Acidic side chains, small alanines and a few aromatic rings share the helices, loops and strands of this site. Covering such a surface means stripping water from polar groups and repaying that cost with new interactions. The target is a SnoaL-like domain-containing protein from Pararhodobacter oceanensis, and the binder is an antibody Fv.

Target sequence: MTELTREFVDAVGDAFNANDVDAVMAYIDDNIVFDHAAGPEAYGVRFEGAETVRGVFKGLFDKVENVHWKTLDCRIAGDKAYCEYLRTATHKDGTKEEYQSIDIMTFKDGKMVYKDTYYKIRNT

Starting design: VH: EVQLQQSGAELVKAGASVKLSCPASGLDRNFPFAHWVKQRPEQGLEWIGRIDYVSRITKFDPKFQGKATITADTSSNTAYLQLSSLTSEDTAVYYCARNIIVPRDYWGQGTTLTVSS VL: DIQMTQSSSSFSVSLGDRVTITCKATEDIYNVLAWYQQKPGSAPRLLISGASRLVTGVPSRFSGSGSGKDYTLSITSLQTEDVATYYCQQVRGGHRTFGGGTKLEIK

Co-folded model of the target and the binder:
């Protein structure tokens, strides 16, 4: 795959929305870098490598009844996708989350090599 | 072009086992998943399970636990379905399907299995 | 385990009709639902993923909607080639469950 398409980015989203970690990892490069939105650094907290990132996603899917990213918009510029979501989650303990987020995802040869996540902090 | 050329029809006696194959051409050998689906005559579709080609991890519908085994050979890009202790309830068409990176599924033509007493 | 029910096993339809096929899950599936078309003697064909996203190459007269446990597939202006059996499928957690199917038949 030499051109990033909206159809491809939507397929990646489908894997996340199925909450199926193995399907997600099918789209992840071995040397993935994932910058989570919250952390002590300017970039949040950085997770490196497919094994580590799999653990992060599996941890999320294990603690929720469901987490869902509803696409609000998605723009492609070269090898990057800028996707705006309404993210909702129902945790197994009954806690609920709902906020808007942006993922900036960089792809190479049909695999995600960088995932940079930002989200609105809700202070209510 | 992607093609899933499933093995030919099988006539097998009750109590025996059978192994069905689904070689793929035109797909990357690291293509992540193969699924198997059962359809009894004039009945609906039933998902049996899937295999991840890389990790070899499988998932099954509980109904097929102990009945079905799914394996894959990445060097030949072939998925297999083995069914054990065959009964007349196993008489069906068996489809294989492969996911691709884009959102489309690829499906084989189906293999007809007839279980005789 | 999640079960999927399509309450109508068949509909009698006329060309040009608007047809609505329903599918109900036993628990919330959070729009992680696909619709398939199957013609006699052929493998299923994916039409809709994510409850509402039309697959490239599928005619725009097909649409999907729904949320929670309740989902629909709509066909506007039914064509001859749309006469088939339609299955919903939930995909939550990597497990797939088909509905029982809804067959469209010409009056």
């Amino acid at each position: 795959m030499t051109e990033l398409t909206r159809e491809f980015v939507d397929a990646v989203g489908d894997a996340f929305n199925a909450n199926d970690v193995d399907a997600v990892m099918a789209y992840i490069d071995d040397n993935i870098v994932f910058d989570h939105a919250a952390g002590p650094e300017a970039y949040g907290v950085r997770f490196e490598g497919a094994e580590t990132v799999r653990g992060v996603f599996k941890g999320l899917f294990d603690k929720v009844e469901n987490v869902h990213w509803k696409t609000l918009d998605c723009r492609i510029a070269g090898d990057k996708a800028y996707c705006e979501y309404l993210r909702t989650a129902t945790h197994k303990d009954g806690t609920k989350e709902e906020y808007q987020s942006i993922d900036i995802m960089t792809f190479k040869d049909g695999k995600m090599v960088y995932k940079d996540t930002y989200y609105k902090i809700r202070n209510t | 072009e992607v093609q899933l050329q499933q093995s030919g029809a099988e006539l097998v006696k009750a109590g025996a086992s059978v192994k069905l194959s689904c070689p793929a051409s035109g797909l990357d050998r690291n293509f992540p998943f193969a699924h198997w689906v059962k359809q009894r005559p004039e009945q609906g579709l039933e998902w049996i399970g899937r295999i991840d080609y890389v990790s070899r991890i499988t998932k099954f519908d509980p109904k097929f636990q102990g009945k079905a085994t799914i394996t894959a050979d990445t060097s030949s890009n072939t998925a297999y379905l083995q069914l054990s202790s065959l009964t007349s309830e196993d008489t069906a068409v068996y489809y294989c399907a492969r996911n691709i990176i884009v959102p489309r599924d690829y499906w084989g033509q189906g293999t007809t299995l007839t279980v005789s007493s | 385990d999640i079960q999927m029910t399509q309450s109508s096993s068949s509909f009698s339809v006329s060309l040009g009709d608007r047809v609505t096929i329903t599918c109900k899950a036993t628990e919330d599936i959070y729009n992680v639902l696909a619709w398939y078309q199957q013609k006699p003697g052929s493998a299923p064909r994916l039409l809709i993923s994510g409850a509402s996203r039309l697959v490239t190459g599928v005619p725009s007269r097909f649409s999907g909607s729904g949320s929670g446990k309740d989902y629909t597939l709509s066909i506007t202006s039914l064509q001859t080639e749309d006469v088939a059996t339609y299955y919903c499928q939930q995909v939550r957690g990597g497990h797939r469950t088909f509905g029982g199917g809804t067959k469209l038949e010409i009056k």

Nothing here is measured: every structure and outcome is a computed prediction. Numbering runs sequentially along each chain, rather than following an antibody scheme. Binder residues are marked VH or VL, and unmarked residues belong to the target. Each design makes one edit to the incumbent, the best design so far.

## Design 1: VH 33

Suppose VH F33->D is introduced. What happens to binding?

Prediction: Binding decreases sharply. In CDR-H1, the phenylalanine rests against D22 and A23, whereas the aspartate design has no reliable docked pose. Losing the ring and placing an acid beside D22 probably both hurt. The starting design remains the incumbent.

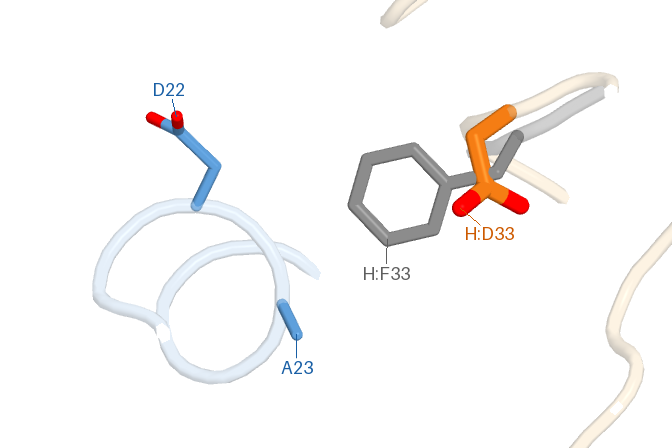
VH F33->D near D22 and A23, overlaid on the earlier pose, with the old side chain gray, the new one orange and target residues blue. The close-ups each come from a single predicted structure, whose polar contacts are dashed; the text goes by what most predictions agree on, which may be fewer bonds.

## Design 2: VL 92

Would you expect VL R92->E to help this binder engage the target?

Prediction: No, it should hinder engagement severely. This CDR-L3 arginine hydrogen-bonds to the backbone of E65. With glutamate, the model cannot place the binder confidently, plausibly because the new negative charge repels E65. The edit is dropped.

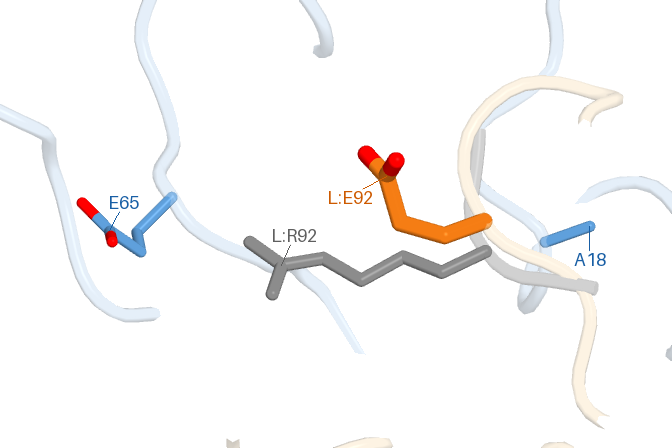
VL R92->E with A18 and E65.

## Design 3: VL 31

Should VL N31->T be avoided?

Prediction: No, it should boost binding. Both residues only graze H68 from CDR-L1, and the other change, VL E27 approaching the like-charged E65, looks unhelpful. The contacts do not explain the gain, but this design becomes the incumbent.

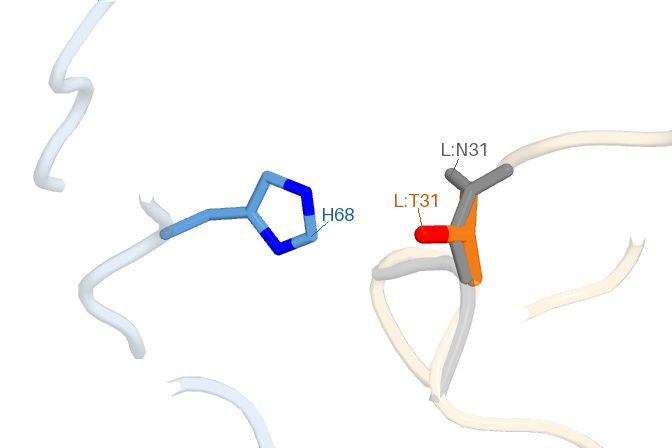
VL N31->T beside H68.

## Design 4: VH 101

If VH I101->F were made, would binding suffer?

Prediction: No, binding should actually improve. In the incumbent, this CDR-H3 isoleucine only brushes A11. Phenylalanine lies against D14, A15, A18 and A23, and its backbone hydrogen-bonds to Y27, as does that of VH I100. The small alanines probably leave room for a broad ring to bury nonpolar surface. The edit is carried forward.

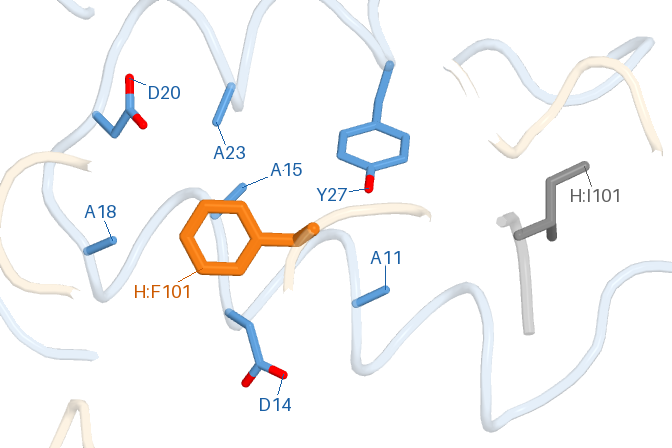
VH I101->F among A11, D14, A15, A18, A23 and Y27, with the old binder overlaid on the new pose.

## Design 5: VL 53

What happens to binding with VL R53->M?

Prediction: Binding decreases. From CDR-L2, the arginine forms salt bridges with D10 and D14. Methionine makes no lasting contact, and CDR-L1 contacts with H68 and N17 also disappear. These helical acids seem to need a positive partner, which a neutral chain cannot supply. The incumbent stands.

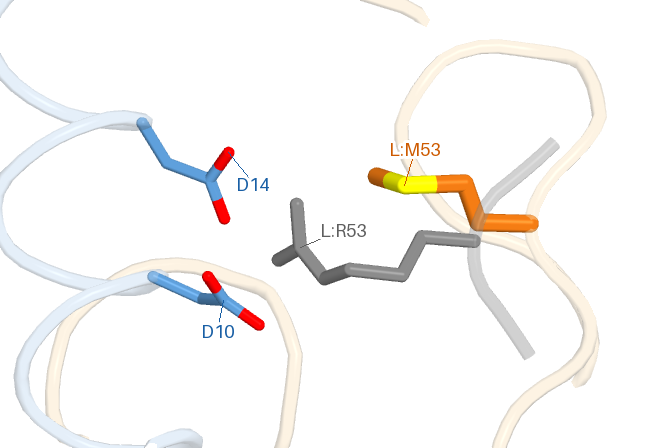
VL R53->M with D10 and D14.

## Design 6: VL 30

Would you expect VL Y30->I to help the binder engage?

Prediction: No, it should hinder engagement greatly. Isoleucine keeps this CDR-L1 tyrosine's contact with N66 and its backbone hydrogen bond to H68, and even packs against H68. Elsewhere, VL R92 loses a salt bridge to E65 and VH I100 its bond to Y27. The local contacts hardly explain the drop, though a branched chain may fit this strand less well than a flat ring. The tyrosine stays.

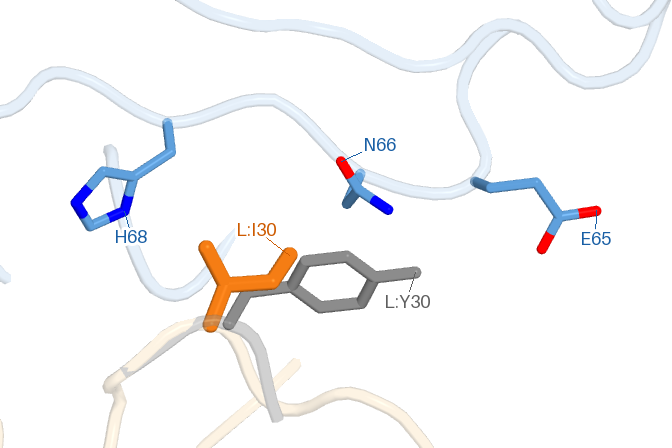
VL Y30->I beside E65, N66 and H68.

## Design 7: VL 93

Should VL G93->R be avoided?

Prediction: No, it should strengthen binding. This CDR-L3 glycine offers only a backbone hydrogen bond to A18. Arginine keeps that bond, lies along N19 and hydrogen-bonds to the backbones of F61, V64 and E65. Its long reach and donor-rich tip suit backbone carbonyls, which probably outweighs the contacts lost with Y27, H68 and N17. This design is the new incumbent.

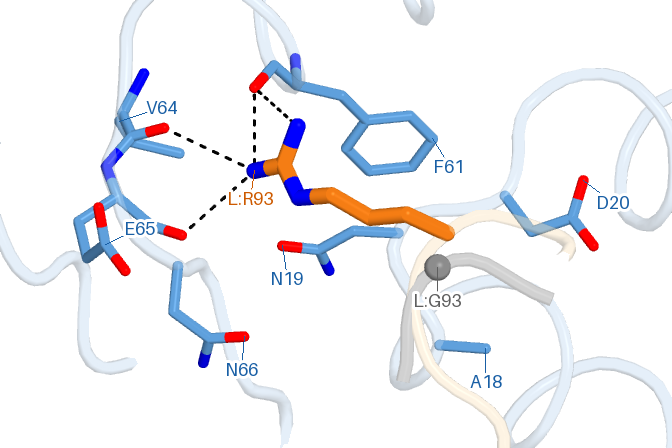
VL G93->R among A18, N19, F61, V64 and E65.

## Design 8: VL 93

If VL R93->N were made, would binding suffer?

Prediction: Yes, binding is expected to suffer. Asparagine retains only the backbone bond to A18, and neighboring VL G94 loses its bond to D20. Although asparagine can donate hydrogen bonds, it is uncharged and probably too short to reach the backbone around V64. The arginine is retained.

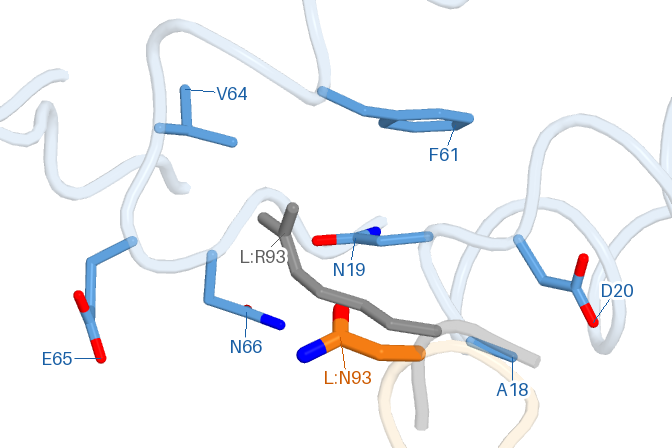
VL R93->N with A18, N19, D20, F61, V64 and E65.

## Design 9: VH 32

Suppose VH P32->E is introduced. What happens to binding?

Prediction: Binding falls steeply. The CDR-H1 proline sits against A26. The glutamate design docks differently, with the new residue touching V21, hydrogen-bonding through its backbone to D22 and forming salt bridges with R54 and K58. Those attractive pairings belong to a poorer pose, and the original fit may depend on proline's compact, rigid ring. The edit is dropped.

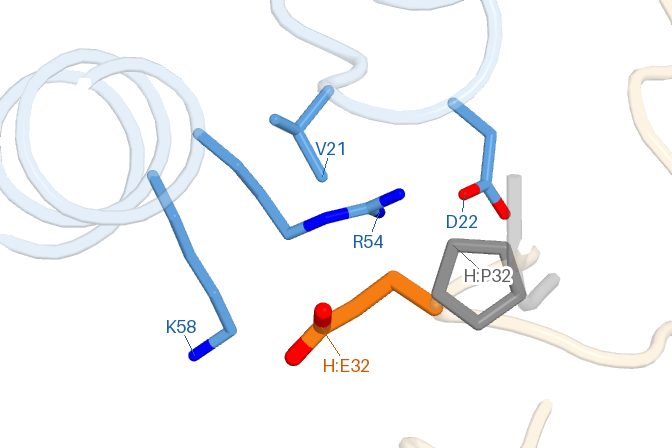
VH P32->E with V21, D22, R54 and K58, with the old binder overlaid on the new pose.

## Design 10: VH 30

Would you expect VH N30->D to help engagement?

Prediction: No, engagement seems unaffected. This CDR-H1 position exchanges contact with K111 for contact with F8. Meanwhile, VH F33 trades D22 for Y27, and VH K59 gains a salt bridge to D22. These exchanges may roughly cancel, and the incumbent stays.

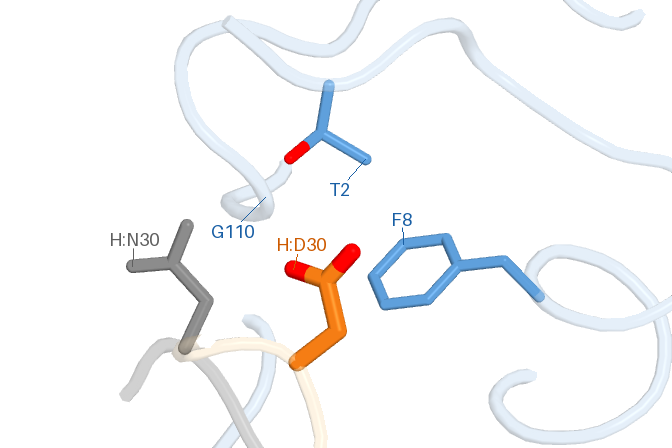
VH N30->D near T2, F8 and G110, with the old binder overlaid on the new pose.

## Design 11: VL 91

Should VL V91->N be avoided?

Prediction: Not necessarily; it looks neutral. Valine and asparagine both make only glancing contact with A18, so polarity at this CDR-L3 position probably matters little to the target. The incumbent is unchanged.

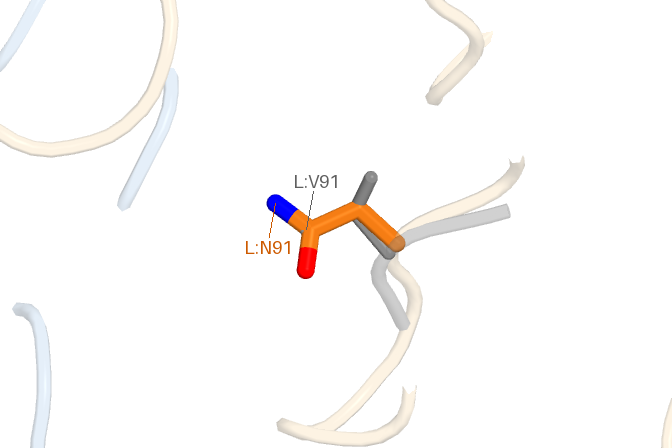
VL V91->N, with no target residue close enough to draw.

## Design 12: VH 31

If VH F31->V were made, would binding suffer?

Prediction: No, it should hold steady. The CDR-H1 phenylalanine touches Y27, while the smaller valine has no persistent contact. That meeting of aromatic residues apparently contributes little. With no gain, the edit is not kept.

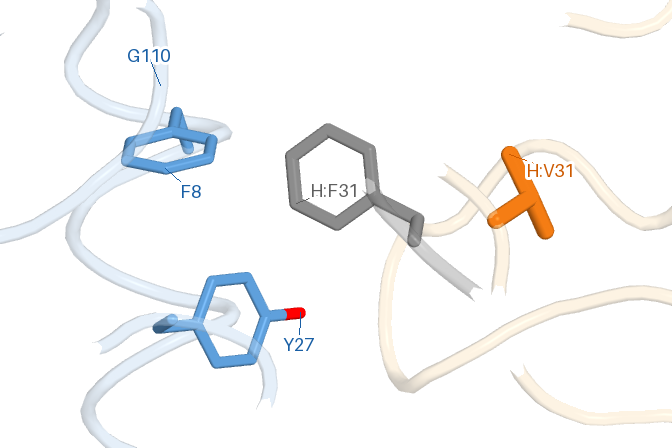
VH F31->V near F8, Y27 and G110.

## Design 13: VL 30

What happens to binding with VL Y30->F?

Prediction: Binding stays about the same. Phenylalanine preserves the packing against N66 and also touches E65 and T90. Set beside the isoleucine result, this suggests that the aromatic ring matters and the hydroxyl is dispensable. The incumbent keeps its tyrosine.

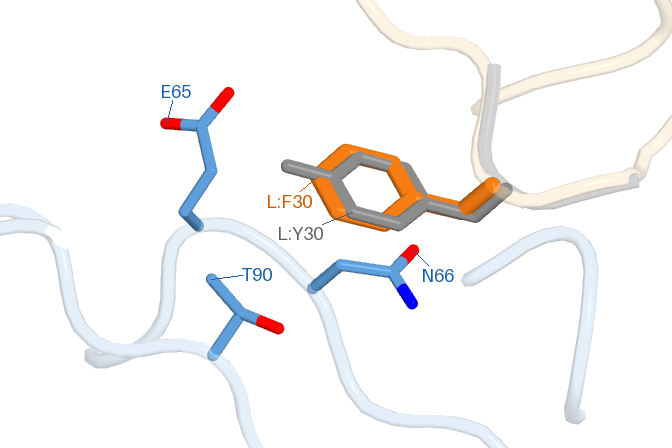
VL Y30->F beside E65, N66 and T90.

## Design 14: VL 94

Would you expect VL G94->S to help engagement?

Prediction: No, it should hinder engagement badly. The glycine backbone hydrogen-bonds to D20. Serine loses that contact, and VL R93 loses its bond to F61. This part of CDR-L3 may need a backbone shape that favors glycine, or may lack room for any side chain. The glycine stays.

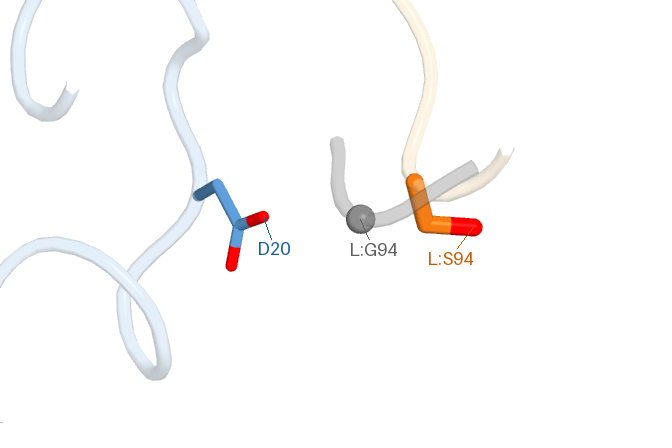
VL G94->S beside D20.

## Design 15: VL 31

Should VL T31->S be avoided?

Prediction: Not necessarily; the expected effect is neutral. Removing threonine's methyl group ends a faint contact with H68, which suggests that this contact is not the source of threonine's earlier advantage. The incumbent stands.

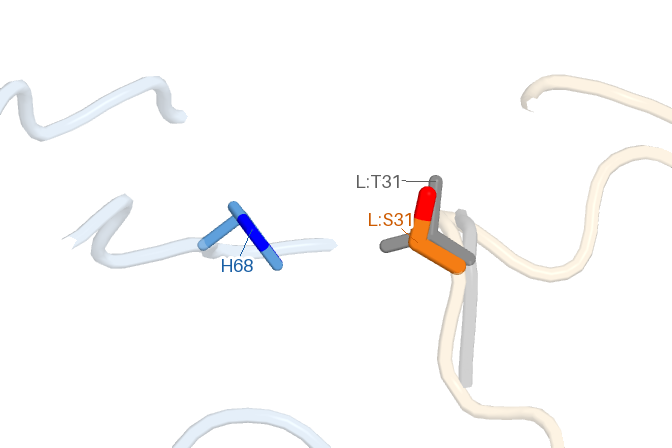
VL T31->S near H68.

## Design 16: VL 92

If VL R92->N were made, would binding suffer?

Prediction: No, it should hold roughly level. Arginine's hydrogen bonds to N66 and the E65 backbone give way to a light touch on A18, while CDR-L1 regains contacts with H68 and N17. Glutamate's earlier penalty may therefore reflect its negative charge more than the missing arginine, although that design also lacked VL R93. The edit is not adopted.

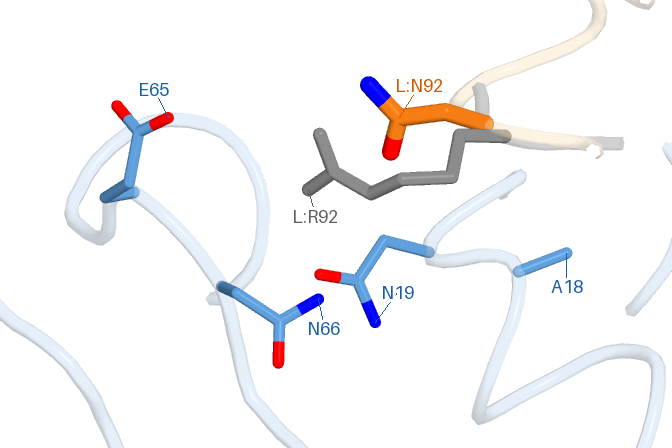
VL R92->N with A18, N19, E65 and N66.

## Design 17: VL 53

Suppose VL R53->Y is introduced. What happens to binding?

Prediction: Binding decreases. The arginine packs against D10 and forms a salt bridge with D14, whereas tyrosine merely skims K70. As with methionine, bulk seems no substitute for positive charge. The incumbent is retained.

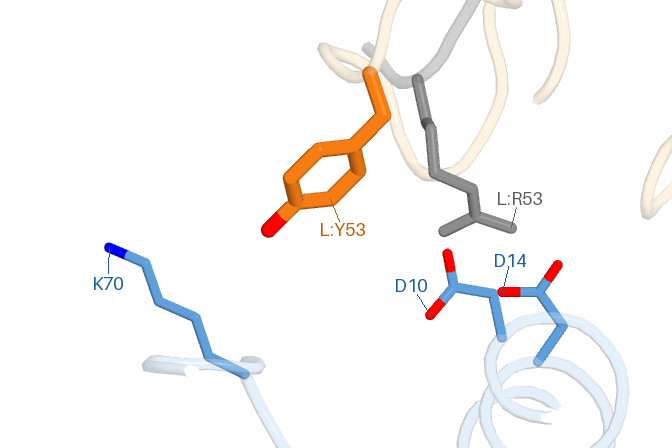
VL R53->Y with D10, D14 and K70.

## What the predictions favor

The best design combines VL N31->T, VH I101->F and VL G93->R. It is predicted to bind far better than the starting design, with a confidently modelled interface.

Final design: VH: EVQLQQSGAELVKAGASVKLSCPASGLDRNFPFAHWVKQRPEQGLEWIGRIDYVSRITKFDPKFQGKATITADTSSNTAYLQLSSLTSEDTAVYYCARNIFVPRDYWGQGTTLTVSS VL: DIQMTQSSSSFSVSLGDRVTITCKATEDIYTVLAWYQQKPGSAPRLLISGASRLVTGVPSRFSGSGSGKDYTLSITSLQTEDVATYYCQQVRRGHRTFGGGTKLEIK

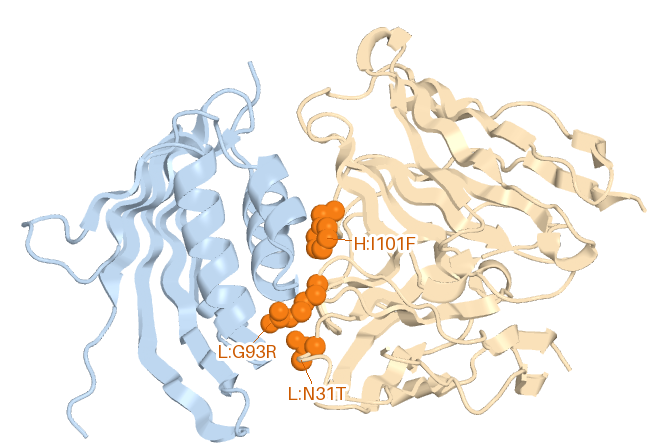
The final complex, with the target pale blue, the binder pale orange and side chains that differ from the start as orange spheres.

The predictions favor an aromatic ring at VH 101 over the alanine-rich patch, another at VL 30 against N66, and VH P32 and VH F33 along the helix bearing D22, A23 and A26. They favor arginine at VL 53 for D10 and D14, and at VL 93 for the backbone around V64. VH R50 also pairs with D20 and D22, though no edit tests it. VL 94 is best left as glycine, and VL 31 does well with threonine or serine.

VH 30, VH 31 and VL 91 tolerate the edits tried, and VL 92 accepts asparagine. The changes to avoid are acids at VH 32, VH 33 or VL 92, neutral replacements at VL 53 or VL 93, isoleucine at VL 30, and even a small side chain at VL 94.